Side-chain chemistry at an antibody interface with YaaA

The starting design is an antibody Fv directed at the S4 domain-containing protein YaaA from the Terrabacteria group. Its heavy and light chains are marked HC and LC, and numbering runs sequentially along each chain. Nothing here is measured: structures and binding effects alike are computational predictions.

Target: MQIVKIDTPYITLGQLLKVLDVIQTGGQAKWFLAEHVVKVNGEEEDRRGRKIYPQDIVEIDGLEPVRVVAD

Starting design: VH: QVQLVQSGAEVKKPGSSVKVSCKASGGTFTDYDIHWVRQAPGQGLEWMGGILTELGDADYNQRFKGRVTITADESTSTAYMELSSLRSEDTAVYYCAREISRLDEIGIFAYWGQGTLVTVSS VL: DIVMTQTPLSLSVTPGQPASISCRSSQSFLGKVGGRNLHWYLQKPGQSPQLLIYFISNRFSGVPDRFSGSGSGTDFTLKISRVEAEDVGVYYCMQGSPYGDTFGQGTKLEIK

Co-folded model of the target and the binder:
Amino acid sequence: MQIVKIDTPYITLGQLLKVLDVIQTGGQAKWFLAEHVVKVNGEEEDRRGRKIYPQDIVEIDGLEPVRVVAD
Amino acid sequence: QVQLVQSGAEVKKPGSSVKVSCKASGGTFTDYDIHWVRQAPGQGLEWMGGILTELGDADYNQRFKGRVTITADESTSTAYMELSSLRSEDTAVYYCAREISRLDEIGIFAYWGQGTLVTVSS
Amino acid sequence: DIVMTQTPLSLSVTPGQPASISCRSSQSFLGKVGGRNLHWYLQKPGQSPQLLIYFISNRFSGVPDRFSGSGSGTDFTLKISRVEAEDVGVYYCMQGSPYGDTFGQGTKLEIK
Repeated sequence: MQIVKIDTPYITLGQLLKVLDVIQTGGQAKWFLAEHVVKVNGEEEDRRGRKIYPQDIVEIDGLEPVRVVAD
Repeated sequence: QVQLVQSGAEVKKPGSSVKVSCKASGGTFTDYDIHWVRQAPGQGLEWMGGILTELGDADYNQRFKGRVTITADESTSTAYMELSSLRSEDTAVYYCAREISRLDEIGIFAYWGQGTLVTVSS
Repeated sequence: DIVMTQTPLSLSVTPGQPASISCRSSQSFLGKVGGRNLHWYLQKPGQSPQLLIYFISNRFSGVPDRFSGSGSGTDFTLKISRVEAEDVGVYYCMQGSPYGDTFGQGTKLEIK
């Protein structure tokens, strides 16, 4: 389980993908989501604007599962 | 009904800046990306950049090297393209286009504005 | 950088005859969306571009069935089975990608 700490009430899925270094720009997020399966708390998610809160678990194919936590 | 309505024609001097607006109607503004494409007289289409209207993040064609700034205002459902340090070769018609953002249809410019002629002359 | 090359650049066609336009990409893209992100636009005289074909072969709403697209890899083709006067204009292919979008240089279609 990889841990990502945030100091805001949430981050978007697109922002999380940038933090994880799987994309370099926000515009690349939709292309990534079109090509890869991403789940938030076990449900498939295809929106780069999906809000990710502390304690949410994000699963990205090819990566270790991610838990977002409050800093 | 989807519509993109752009601001009117402009005449500018070299070295100045221009800001073109694109007002979108139909659908929810933040569900779509807005792209900018230009066409110099007698020339083809050139993609300039696009913006994720919900997040305000923009991507740019490297050919413009920081001269382009693309922004959006959700409250007015309007996107903007600003081109700085204008040169005569920037004389073109500037179009905005709305990308269909569904996961299985990304990359498709289904709706276009009417175009805005920007003339750069001394 | 991706280069999209169209041939021919100009085409003069007798009404009722077929027309064919080729588009070649300098790079082949992969993936279930990226590998098929090739589209065709028509710009009629004095008008904005309009979507004609998306994802290689799908006709956009309202596009007549005399228009068809095909291709794979780096080579793509737009065909008009029977050219009509309303088909005049400039045809552009476009490759979409995570790194930006690239248009071909355009093919002007005229009636002779």

The heavy chain brings acidic side chains to basic ones on the target. HC Asp33 forms salt bridges with Lys30 and Arg48, and HC Glu99 with Lys30, while HC Asp59 hydrogen-bonds to target Thr25 and the Gly27 backbone. HC Ile106, LC Asn37 and LC Pro98 gather around Trp31 on a target helix, and the backbone of LC residues 32 to 34 hydrogen-bonds to Glu35 farther along it. Each round mutates the parent sequence, meaning the best design so far.

1. HC E54K + LC G96Y replaces a CDR-H2 glutamate that grazes target Gly49 and a CDR-L3 glycine that grazes target Trp31. In a word, the prediction is worse, and by a wide margin. No reliable pose emerges. Reversing a charge near target Arg47 and Arg48 may cause repulsion, but the two mutations cannot be separated.

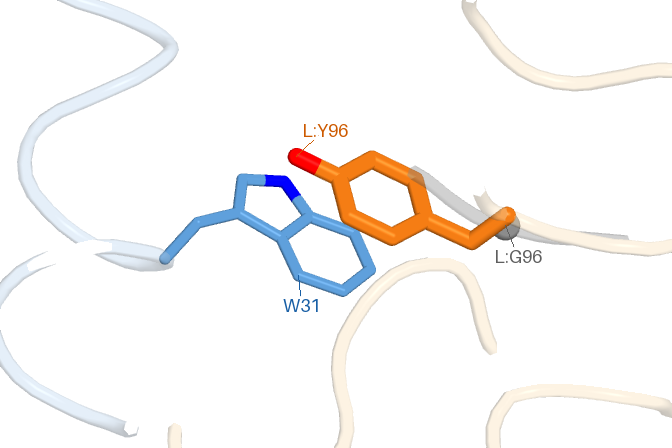
LC G96Y near target Trp31, overlaid on the parent pose, with the old residue gray, the new one orange and the target blue. Only one of the repeated predictions is pictured each time, with dashes for its possible hydrogen bonds; the text goes by what most predictions agree on, which may be fewer bonds.

2. HC G107V + LC V33M changes a CDR-H3 glycine with no steady target contact and a CDR-L1 valine that rests on target Ala34 and bonds to Glu35 through its backbone. Binding-wise, the variant is predicted to be impaired. Its placement is uncertain, though either larger residue could crowd the loops around the target helix.

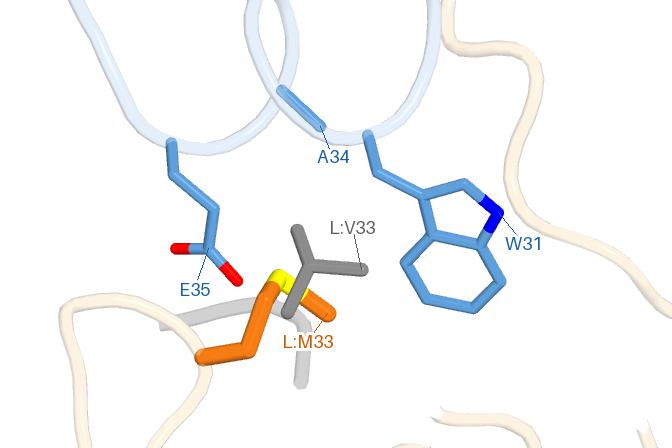
LC V33M overlaid on the parent pose, with target Trp31, Ala34 and Glu35.

3. LC N37D + S97Y alters two neighbours of target Trp31: LC Asn37 lies against it and LC Ser97 brushes it. Placed in the parent sequence, the pair shifts predicted binding sharply for the worse. Without a dependable pose, we can only suspect that charge or bulk is unwelcome at these spots beside the indole ring.

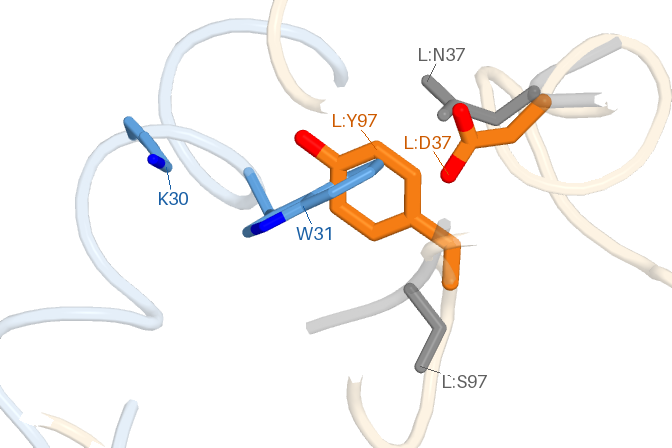
LC S97Y + N37D overlaid on the parent pose, with target Lys30 and Trp31.

4. LC S97T adds a methyl group to that same serine at the edge of target Trp31. The variant is about equal to the parent sequence in computed binding and is not kept. Threonine also just skims the ring, so the methyl probably buries little surface.

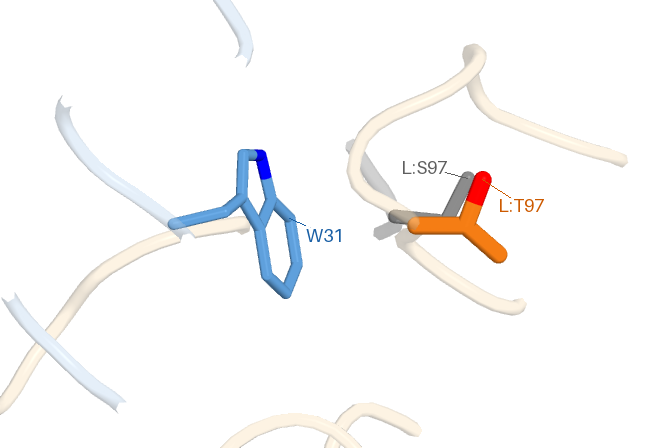
LC S97T beside target Trp31.

5. HC D57R reverses the charge of a CDR-H2 aspartate lying against target Gly26. With it, the binder is predicted to grip the target less well. The new contacts cannot be assigned with confidence, but a long, positive side chain plausibly suits this basic part of the target poorly.

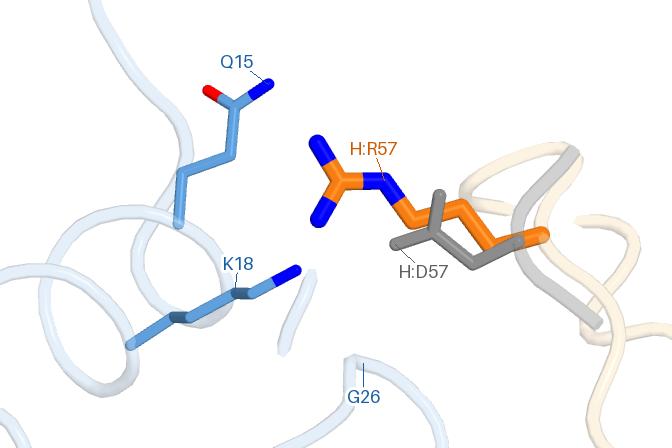
HC D57R with target Gln15, Lys18 and Gly26.

6. HC D33Y + LC G96W puts aromatics in place of the CDR-H1 aspartate bridging target Lys30 and Arg48 and the glycine near target Trp31. The binder carrying both roughly matches the parent sequence in predicted binding and is set aside. It adopts a different pose, with HC Tyr33 hydrogen-bonded to Arg48 and LC Trp96 against Lys30. These contacts may offset the lost salt bridges.

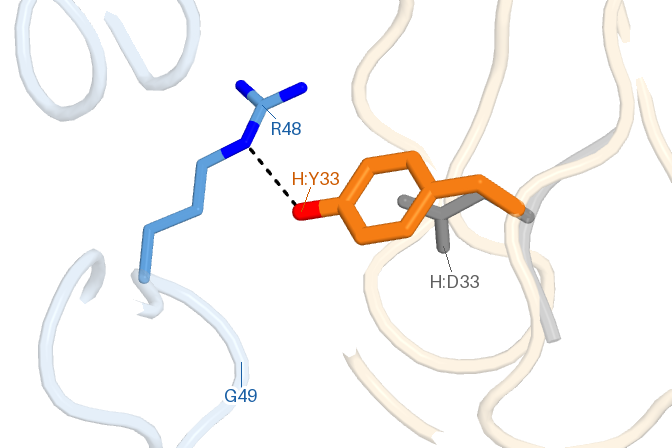
HC D33Y with target Arg48 and Gly49, the parent binder overlaid on the new pose.

7. HC L52G removes a CDR-H2 side chain that leans on target Gly26 and Arg48. The one-word summary of this prediction is better, and the variant becomes the parent sequence. Glycine hardly reaches Arg48, but HC Asp57 now forms a salt bridge with that arginine. Leucine was probably in the way, so giving up one contact can make room for a more useful one.

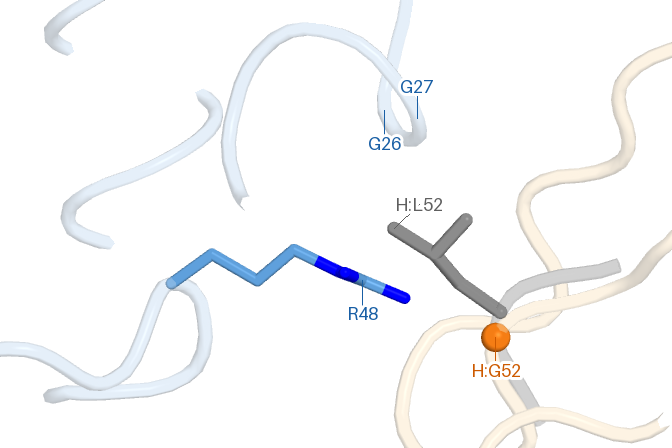
HC L52G with target Gly26, Gly27 and Arg48.

8. LC G31P + S97R changes a CDR-L1 glycine at the fringe of target Glu35 and the serine that now makes a backbone hydrogen bond to target Trp31. As for binding, the variant is predicted to be severely impaired. No trustworthy pose is available. Proline might distort the loop holding Glu35, or arginine might fit badly beside Trp31.

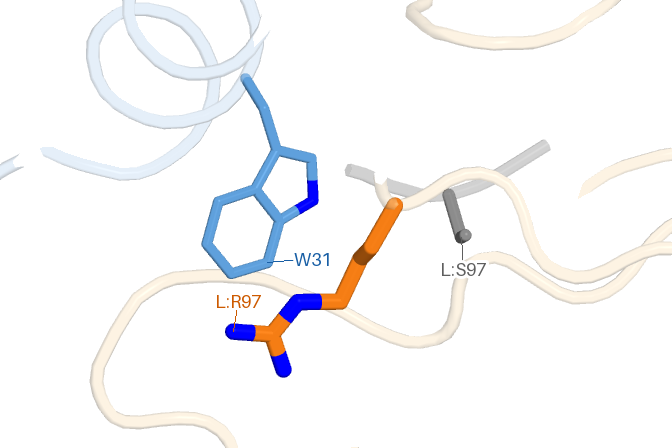
LC S97R beside target Trp31.

9. HC I106P replaces the CDR-H3 isoleucine nestled against target Lys30, Trp31 and Ala34. In the parent sequence, it shifts computed binding unfavorably. Proline touches the same residues, so the contacts do not explain the loss. Its restricted backbone is one possible cause.

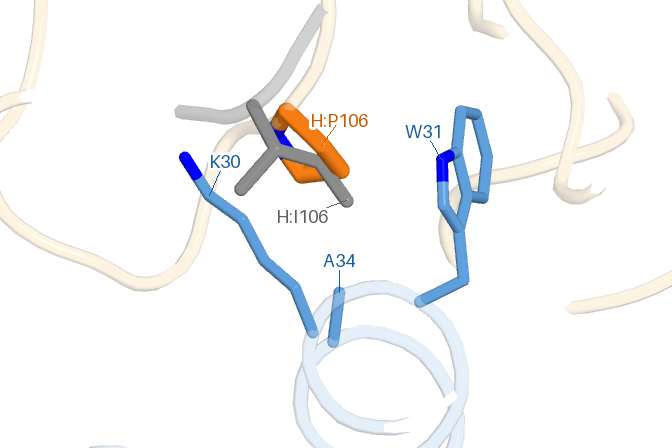
HC I106P with target Lys30, Trp31 and Ala34.

10. LC S97N + D101Y changes the serine whose backbone bonds to target Trp31 and a CDR-L3 aspartate with no lasting target contact. The variant is a stronger predicted binder than the parent sequence, and both mutations carry forward. LC Asn97 keeps the backbone bond, while LC Tyr101 hydrogen-bonds to target Lys30 and lies against Trp31. Among other shifts, HC Asp57 trades its salt bridge with target Arg48 for one with Lys18. Tyrosine's ring and hydroxyl offer a plausible explanation, although neither mutation is tested alone.

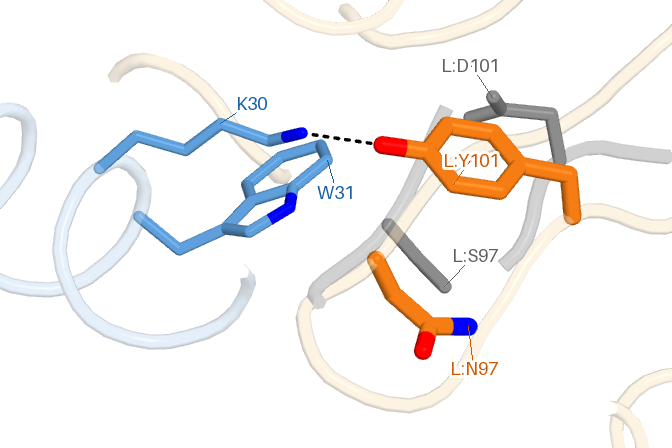
LC D101Y + S97N with target Lys30 and Trp31.

11. HC I100R + L103G alters CDR-H3, where the isoleucine has no steady target partner and the leucine rests on target Asp46. With this pair, the binder is expected to grip far better, and it becomes the parent sequence. The new residues make only glancing contact, HC Arg100 with target Lys30 and HC Gly103 with Ala34 and Asp46. However, HC Glu54 gains a salt bridge to target Arg47, HC Leu55 meets Gly49, and HC Asp57 returns from Lys18 to Arg48. Together, the mutations may let the heavy chain settle better against this charged loop.

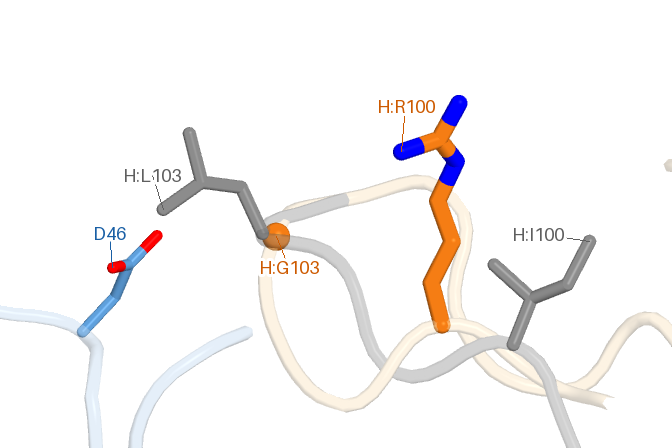
HC L103G + I100R with target Asp46.

12. HC G107Y puts a large ring on a glycine that now lightly touches target Trp31. The resulting binder falls far short of the parent sequence in predicted binding. Its pose is unresolved, but the result, like that of the valine-containing pair in round 2, suggests there is little room here.

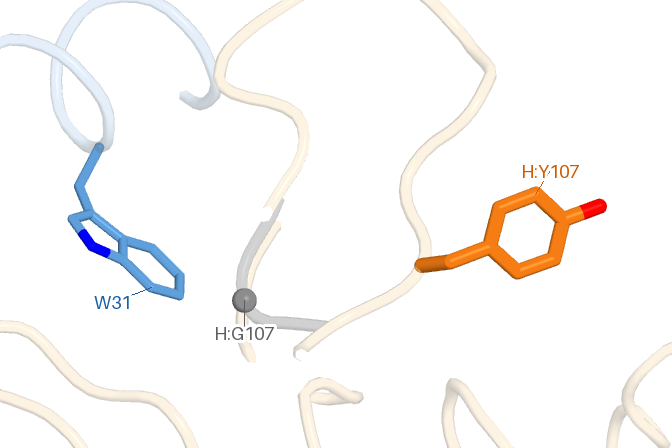
HC G107Y overlaid on the parent pose, with target Trp31.

13. LC N97D + Y101V replaces the asparagine bonded through its backbone to target Trp31 and the tyrosine engaging Lys30 and Trp31. Summed up briefly, the prediction is much worse. LC Asp97 loses the backbone bond and LC Val101 has no stable contact, although LC Tyr99 now reaches target Gln28. A looser hold on Lys30 and Trp31 is the likely cost, and either mutation could contribute.

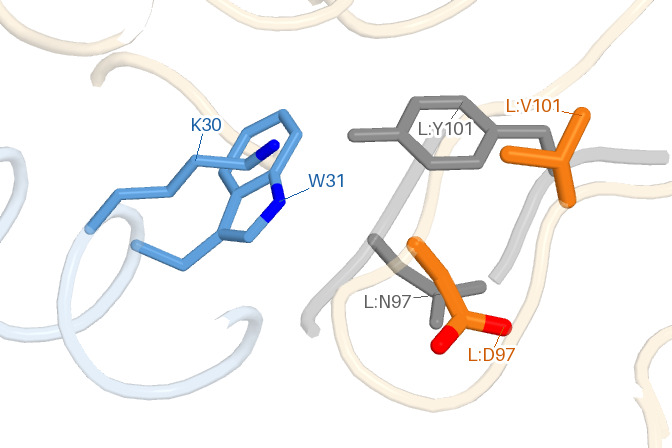
LC Y101V + N97D with target Lys30 and Trp31.

14. HC R100W + R102K exchanges two arginines. The first grazes target Lys30, while the second lies along target Asp46 and Arg47 and forms a salt bridge with Asp46. In modelled binding, the variant is greatly impaired. Neither new residue holds the target steadily, and the salt bridges from HC Glu54 and Asp57 disappear, as does the backbone bond from HC Ser101 to target Arg48. Lysine preserves the charge at HC 102, so arginine's reach may matter, though tryptophan could equally be the disruption.

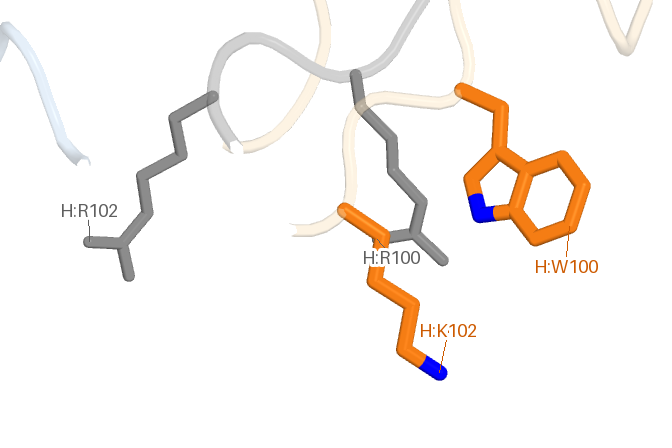
HC R102K + R100W, the parent binder overlaid on the new pose, with no target residue near enough to draw.

15. LC N37V swaps the CDR-L1 amide against target Trp31 for a branched hydrophobic group. Introduced into the parent sequence, it moves predicted binding strongly in the unfavorable direction. Valine still touches Trp31, but the HC Glu54 bridge to target Arg47 is lost, along with packing of HC Leu55 on Arg48 and HC Asp57 on Gly26. A change of shape here may unsettle the distant CDR-H2.

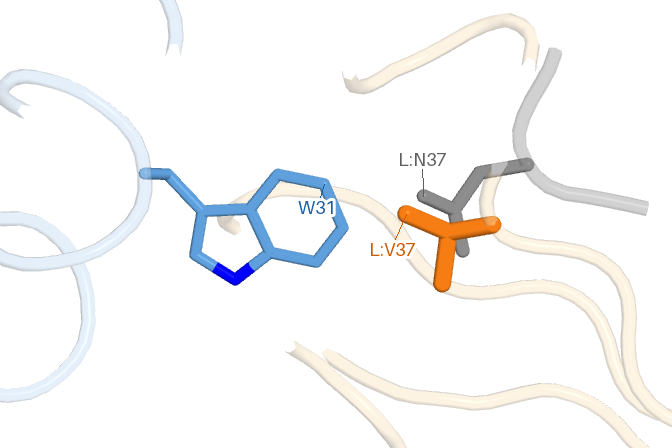
LC N37V beside target Trp31.

The best design overall comes from round 11 and carries HC L52G + I100R + L103G with LC S97N + D101Y. It is predicted to bind far better than the start, with a confidently modelled interface.

Final design: VH: QVQLVQSGAEVKKPGSSVKVSCKASGGTFTDYDIHWVRQAPGQGLEWMGGIGTELGDADYNQRFKGRVTITADESTSTAYMELSSLRSEDTAVYYCARERSRGDEIGIFAYWGQGTLVTVSS VL: DIVMTQTPLSLSVTPGQPASISCRSSQSFLGKVGGRNLHWYLQKPGQSPQLLIYFISNRFSGVPDRFSGSGSGTDFTLKISRVEAEDVGVYYCMQGNPYGYTFGQGTKLEIK

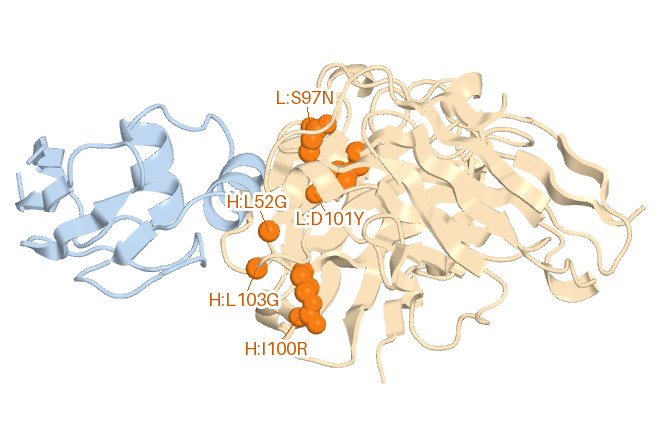
The final complex, with the target pale blue, the binder pale orange and side chains that differ from the start as orange spheres.

Around the target helix, the predictions favor a close fit to Lys30 and Trp31. HC Asp33 and Glu99 supply negative charge for the lysine, while HC Ile106, LC Asn37 and LC Pro98 surround the tryptophan. LC Asn97 and Tyr101, favored as a pair, provide hydrogen bonds and aromatic packing, and the CDR-L1 backbone holds target Glu35.

At the target loop from Asp46 to Arg48, they favor complementary charges: acids at HC 54 and 57 for the arginines, and arginine at HC 102 for the aspartate. Space also seems to help, through glycine at HC 52 and glycine at HC 103 paired with HC Arg100.

The single mutations argue against arginine at HC 57, proline at HC 106, bulk at HC 107 and valine at LC 37. Large or charged residues at LC 97 also look unfavorable, though that evidence comes only from paired mutations.